Substitutions in a minibinder against the toxin HigB

The target was HigB, a RelE-like toxin of a type II toxin-antitoxin system, from an unclassified Caudoviricetes phage. The site was a surface formed mainly by helices and an adjoining loop, where hydrophobic side chains lay among charged ones.

Target sequence: MRWWNCLIITYSSKKVEKCFSDASLLKRKVDPSWVQTIARQLKAFAAADNFGDFLKLGLWHPELLHGDDHPFWSLRITPNVRLIFTPSESGESVTIREIKVEGVCDYHGGKKNWYIP

Starting sequence of the 63-residue minibinder: QNPADREAERFVNKLINIHKGKPPDKDVDFDALLRFLLEKYPGASESLVRRLFEELRRVILGQ

A model of the two together, with the target as the first chain:
């Protein structure tokens, strides 16, 4: 029995949540070859105790985005396609226990193409 | 088995299962990952944590 909290995953909207919660809908929104990676990323979030621990795993090249995309974070699904999320609060990463999934975005050639939302 | 051993085993086995069948990922900093596991589970047997880590490393590298 677990008596401590793991990272809580929330979504920027109910529409976004449905895309990640329904495998058939996800496959319609993203390339099917990305689906396993996305599922692994969500499972790894859920396995970590906090955001700081998740970052220390060093999986999928976690990156804080800058400029107009700040304060979004990304995980690599492919070299150009990213899972986009934000920690739900500011502060020390080891104190952050909730992240919000924003969607899936393709960054290439200086252009952004959102698959989700 | 002490509780810390059980916690380390449960966590690392989750990561192993997450990565089964994944394409190899050589970009992971394995020295940092091992250090993290040892620091997170200081009450666990170091030899146990290192064995769990080596299995995780093999799975991540697709070996």

All structures here were computed, and each outcome was a prediction about binding rather than a measurement.

In the starting model, the binder's first helix lay across target Arg40, Lys43, Ala44, Ala47 and Leu57, and reached Leu59 and Trp60 at its end. The loop that followed passed target Arg40, while the second helix faced target Asp49, Asp53, Lys56 and Leu57. Each design was made from the running best, initially this starting sequence, and compared with it.

The first design carried K22Q, replacing a binder loop lysine that rested against target Arg40. It underperformed in silico by a wide margin. The glutamine still lay against Arg40, and removing a positive charge beside an arginine might have seemed helpful, so the contacts did not explain the loss.

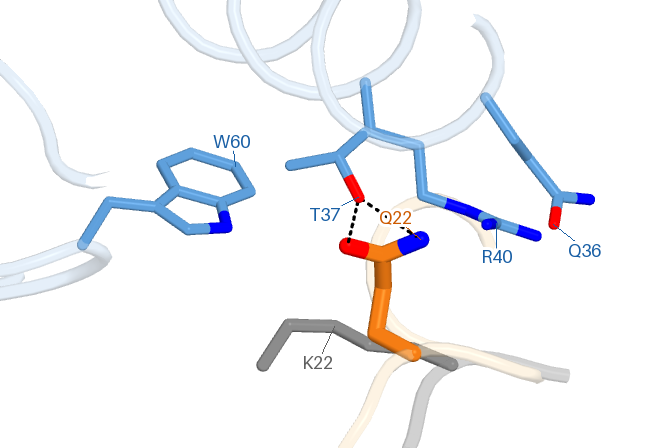
K22Q near target Gln36, Thr37, Arg40 and Trp60, with the old side chain gray, the new one orange and the target's residues blue. Only one of the repeated predictions is pictured each time, with dashes for its possible hydrogen bonds; only those that persist from model to model count as bonds in the text.

Next came E7Y, early in the binder's first helix, where the glutamate had no steady contact with the target. This design was expected to be a weaker binder. The tyrosine found no lasting partner either, so any cost was probably indirect, perhaps through the stability of the helix or the loss of a negative charge.

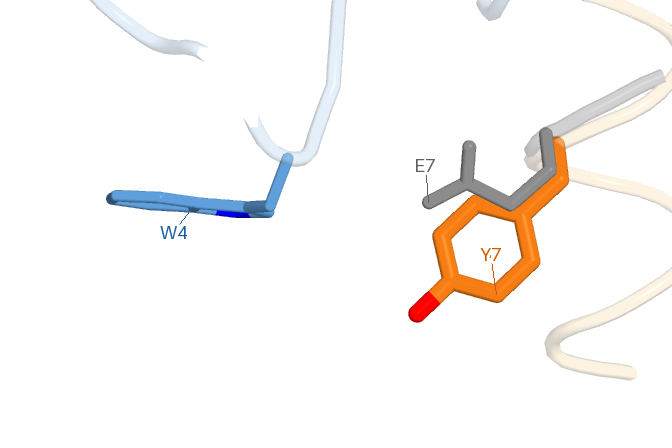
E7Y shown with target Trp4.

R10K+F11R+F36L altered two helices. Binder Arg10 sat near the like charge of target Arg2, Phe11 lay against target Ala47 and Leu57, and Phe36 covered target Asp53, Lys56 and Leu57. The design fell far short of the running best in silico and could not be placed reliably on the target. Putting a charge in place of one phenylalanine and shrinking the other plausibly broke up the hydrophobic cover over Leu57, though the three effects could not be separated.

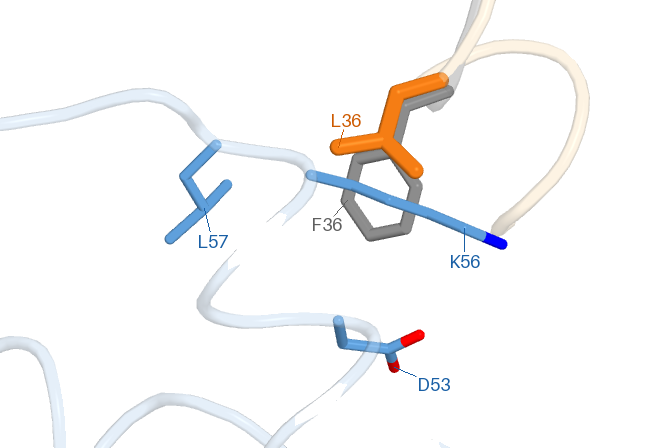
F36L, laid onto the earlier design's pose, with target Asp53, Lys56 and Leu57.

In E7V+I18F+G21L, the main contact residue was binder Ile18, which nestled against target Arg40, Lys43 and Ala44 and hydrogen-bonded to Arg40 through its backbone. Gly21 only grazed Arg40, and Glu7 had no steady partner. A much weaker binder was expected, and its position on the target was uncertain. The phenyl ring may have fitted poorly, or the loop may have needed the backbone freedom of glycine.

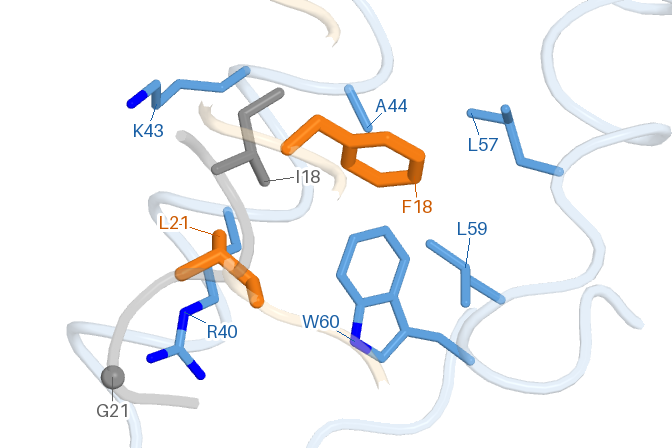
I18F and G21L with target Arg40, Lys43, Ala44, Leu57, Leu59 and Trp60.

I18W changed only that isoleucine, with its contacts to target Arg40, Lys43 and Ala44. The design underperformed heavily in silico, with no dependable binding arrangement. The long stems of arginine and lysine, together with an alanine, can make a small nonpolar seat, and an indole was probably too large for it.

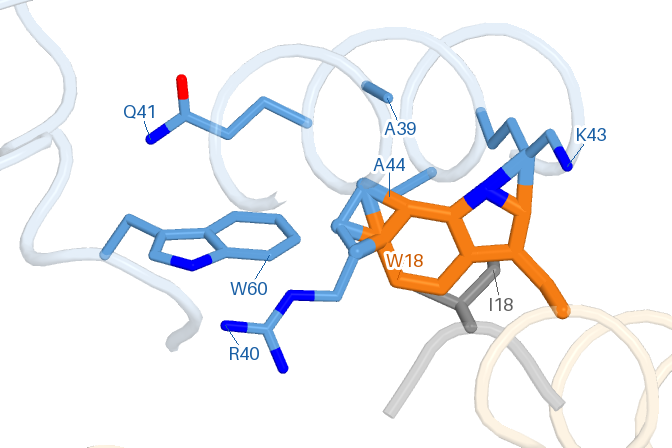
I18W among target Ala39, Arg40, Gln41, Lys43, Ala44 and Trp60.

I18E put an acid at the same position, between the two basic target residues. This too was expected to be a far weaker binder. The model gave no trustworthy pose in which to look for a salt bridge. Taken with the aromatic variants, the result suggested that the spot called for a compact hydrophobic side chain, whatever the charges around it.

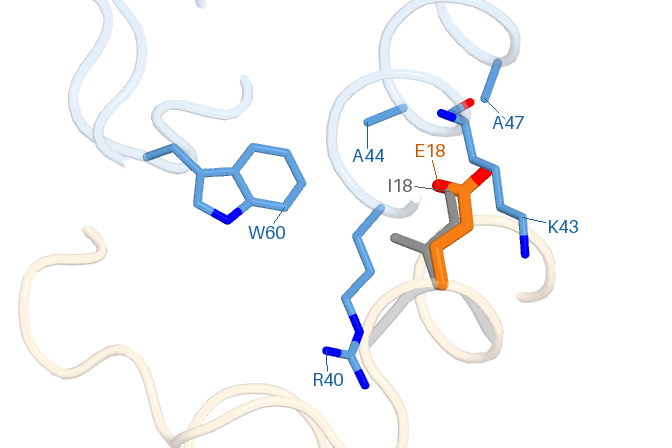
I18E, laid onto the earlier design's pose, with target Arg40, Lys43, Ala44, Ala47 and Trp60.

F36Y added a hydroxyl to the binder ring that lay over target Asp53, Lys56 and Leu57. Small as the change was, the design underperformed badly in silico, and its docking was unresolved. There may have been no room for the hydroxyl, or it may have been buried without a hydrogen-bond partner.

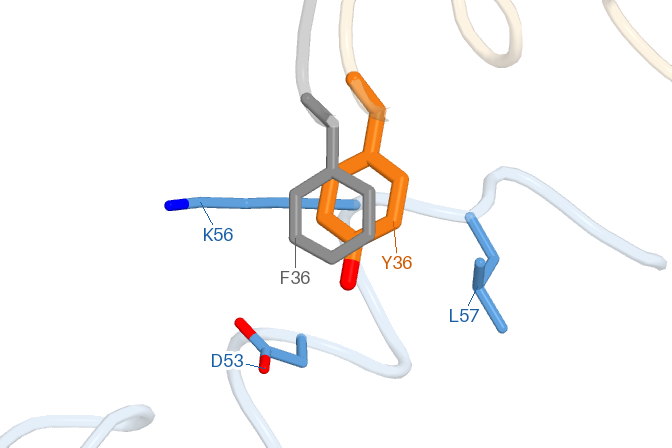
F36Y beside target Asp53, Lys56 and Leu57.

The following design was E7D+K14H+I60L. Of the binder residues replaced, only Lys14 held a steady target contact, against Ala47; Ile60 was in the third helix. It was expected to be a much weaker binder, and no reliable complex emerged. Histidine may have been a poor stand-in for the flexible lysine stem, but aspartate is also a weaker helix former than glutamate, and I60L could have affected the binder's own fold.

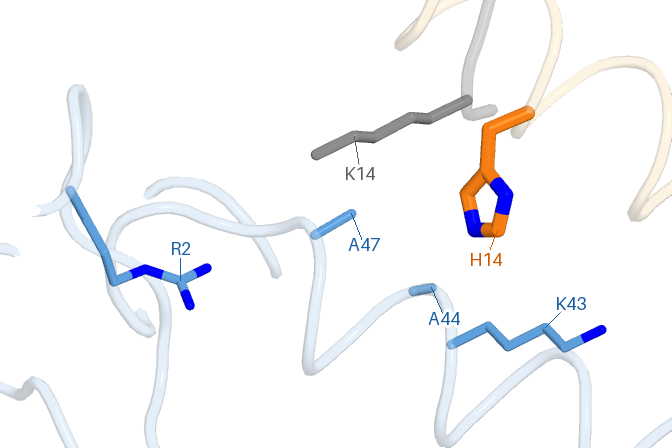
K14H with target Arg2, Lys43, Ala44 and Ala47.

K14Y+K20L+F36A combined changes to binder Lys14, next to target Ala47, Lys20, whose backbone bonded to target Arg40, and Phe36, over target Asp53, Lys56 and Leu57. In silico it did far worse than the running best, without settling convincingly on the target. Alanine would have removed most of the contact surface at position 36, a plausible cause, although either lysine substitution could have contributed.

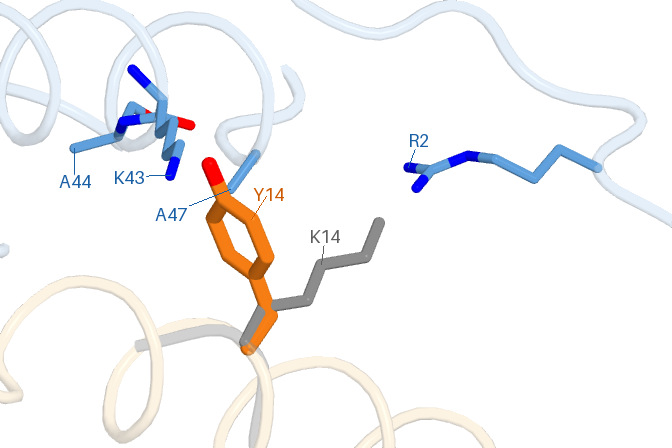
K14Y, laid onto the earlier design's pose, with target Arg2, Lys43, Ala44 and Ala47.

F36R alone offered a positive charge where the binder's ring had met target Asp53, Lys56 and Leu57. The expectation was again a much weaker binder, with the pose in doubt. Arginine could in principle pair with Asp53, but it would also approach Lys56 and cover Leu57 poorly. The variants at this position were all consistent with a need for the size and nonpolar face of phenylalanine.

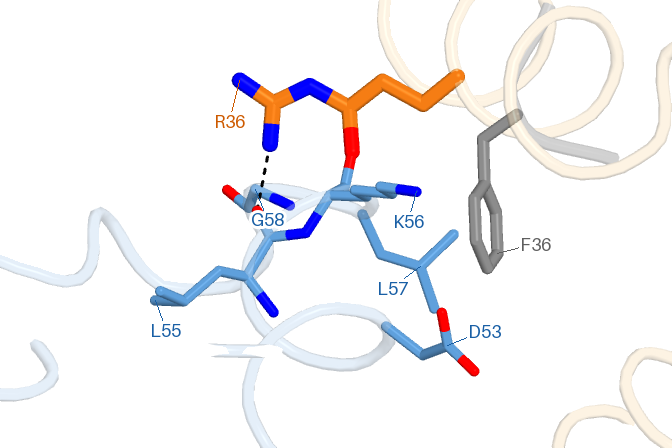
F36R with target Asp53, Leu55, Lys56, Leu57 and Gly58.

K40Y replaced the binder lysine in the second helix that formed salt bridges with target Asp49 and Asp53 and leaned on the latter. The design underperformed by a large margin in silico, and its placement was unreliable. A neutral ring could not supply those ion pairs, which probably helped to anchor the helix.

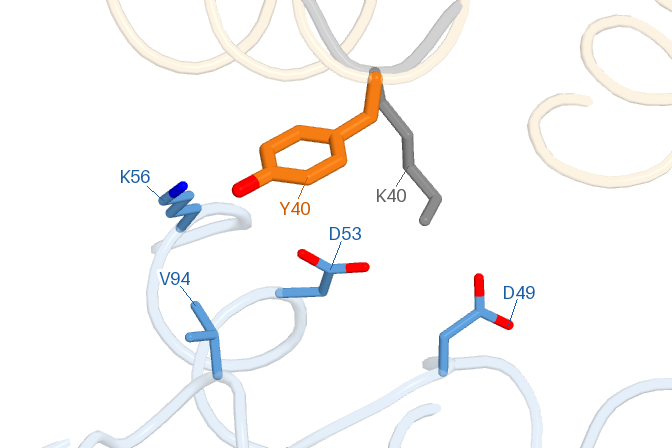
K40Y, laid onto the earlier design's pose, with target Asp49, Asp53, Lys56 and Val94.

R10A+L33F+K40N took away binder Arg10, close to target Arg2, enlarged Leu33, which touched target Leu57, and replaced the lysine paired with target Asp49 and Asp53. It was expected to be a far weaker binder and yielded no credible pose. Any relief of repulsion at Arg2 was evidently not enough. Losing the salt bridges would fit the K40Y result, though crowding at position 33 remained possible.

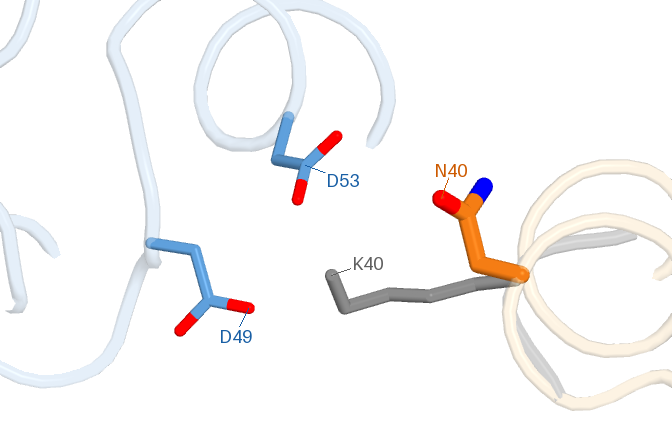
K40N, laid onto the earlier design's pose, with target Asp49 and Asp53.

K22I put a branched hydrophobic residue in place of the binder loop lysine beside target Arg40. It strongly underperformed in silico. The isoleucine touched both Arg40 and target Trp60, but binder His19 lost its contact with Trp60, and binder Lys40 no longer leaned on target Asp53. The new contact may have come at the expense of existing ones, though that would not account for the earlier glutamine result.

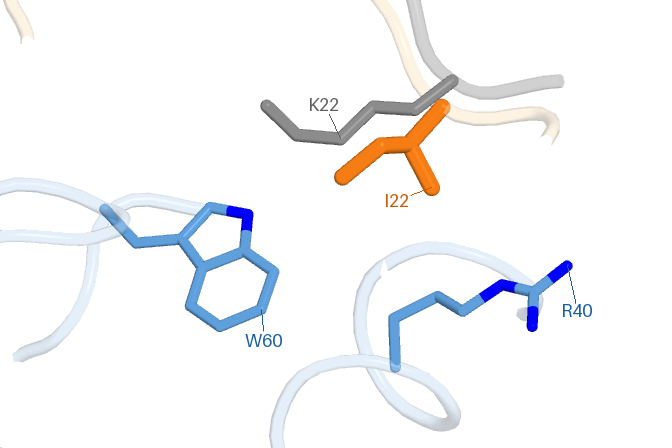
K22I with target Arg40 and Trp60.

L15M exchanged a leucine in the binder's first helix, which lay against target Leu57, for a longer, unbranched side chain. This design outperformed in silico and became the running best. The methionine itself only brushed target Ala47 and Leu59, but the pose shifted. Binder His19 now met target Arg40, Lys22 reached target Gln36, and the backbone of Pro23 bonded to Arg40. In exchange, binder Ile18 lost its hydrogen bond to Arg40 and its contact with Ala44, and His19 left Leu59. The flexible methionine probably helped by letting the binder reseat, more than through contacts of its own.

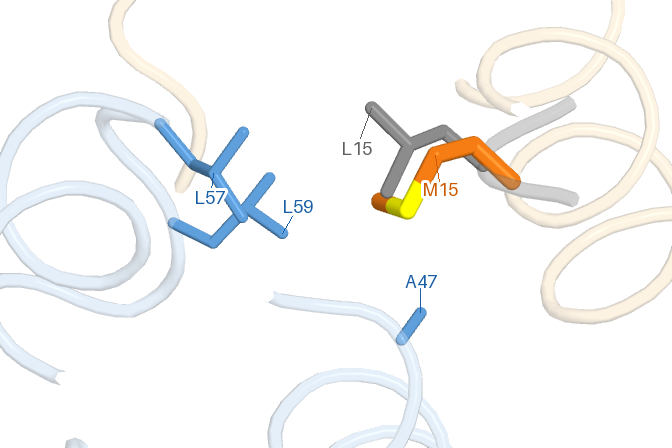
L15M with target Ala47, Leu57 and Leu59.

K22Q was then made with Met15 in place. Here binder Lys22 touched target Gln36 and Arg40 and lay near the like charge of target Lys43. The design was expected to be a much weaker binder than the running best. The glutamine contacted Arg40 and hydrogen-bonded to target Trp60, while binder Asp25 lost its own hydrogen bond and contact with Trp60, and binder His19 parted from Arg40. As with isoleucine, reaching Trp60 from position 22 may have displaced more useful interactions.

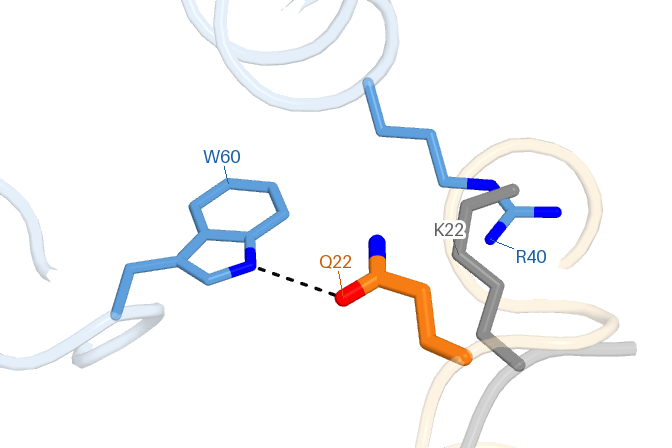
K22Q with target Arg40 and Trp60, the old binder laid onto the new pose.

H19F+K22Q+S45P was also built on the Met15 design. Binder His19 lay against target Arg40 and Trp60, Lys22 against target Gln36 and Arg40, and Ser45 sat in a loop without steady target contact. The combination outperformed in silico, and all three substitutions were kept. Phe19 contacted Arg40, Leu59 and Trp60 and made a backbone hydrogen bond to Arg40. Gln22 only skimmed Gln36 and Arg40, and Pro45 stayed clear of the target. The backbones of binder Ile18 and Gly21 gained bonds to Arg40, and binder Pro23 met Gln36. A phenyl ring would suit this patch of leucine, tryptophan and arginine, and K22Q alone had been unfavorable, so H19F was a plausible driver. It was never isolated, however, and the proline may have helped by stiffening its loop.

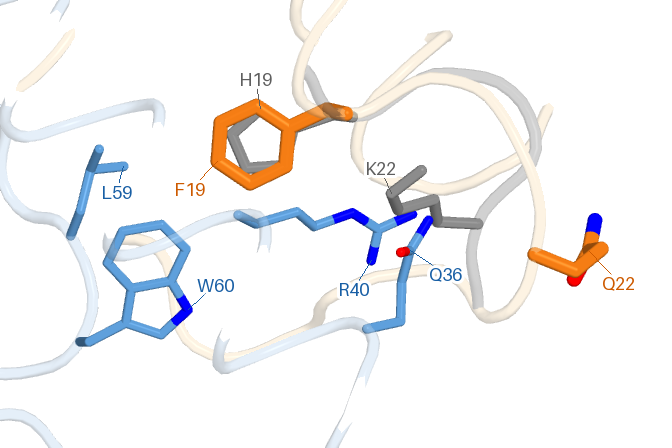
H19F and K22Q with target Gln36, Arg40, Leu59 and Trp60.

The best design overall was therefore L15M+H19F+K22Q+S45P. It was expected to be a much stronger binder than the start, and its interface was modelled with confidence.

Final sequence: QNPADREAERFVNKMINIFKGQPPDKDVDFDALLRFLLEKYPGAPESLVRRLFEELRRVILGQ

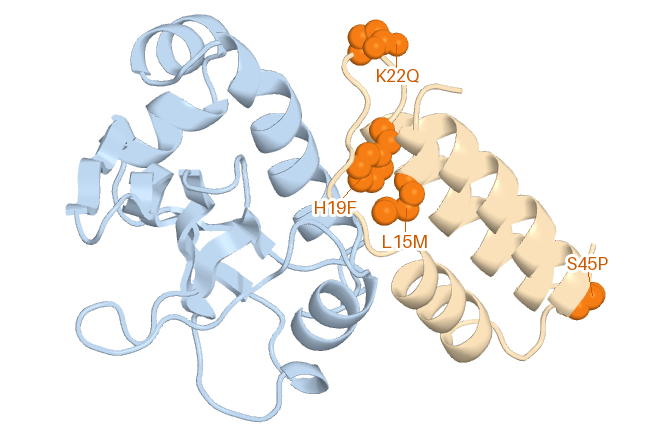
The final complex, with the target pale blue, the binder pale orange and the side chains that differ from the start as orange spheres.

The predictions favored a binder that surrounded target Leu57 with hydrophobic residues, here Phe11, Leu33 and Phe36, with the clearest evidence for phenylalanine at 36. They also favored a compact isoleucine at binder position 18, against target Arg40 and Lys43, and a lysine at binder position 40 for target Asp49 and Asp53. Methionine was preferred to leucine at 15, and the best combination placed phenylalanine at 19 against target Leu59 and Trp60.

In the final model, target Arg40 was held by backbone hydrogen bonds from binder residues 18, 19, 21 and 23 and a salt bridge from binder Asp25. Binder Asp25 also bonded to target Trp60, Val28 rested on target Leu59, and Asp27 and Asp29 paired backbone to backbone with target Trp60 and Gly58. That stretch was never substituted, so its importance was inferred from the structure alone. The predictions argued against bulky or acidic residues at binder position 18, polar or charged ones at 36, removing the positive charge at 40, and replacing Lys22 with glutamine or isoleucine on its own.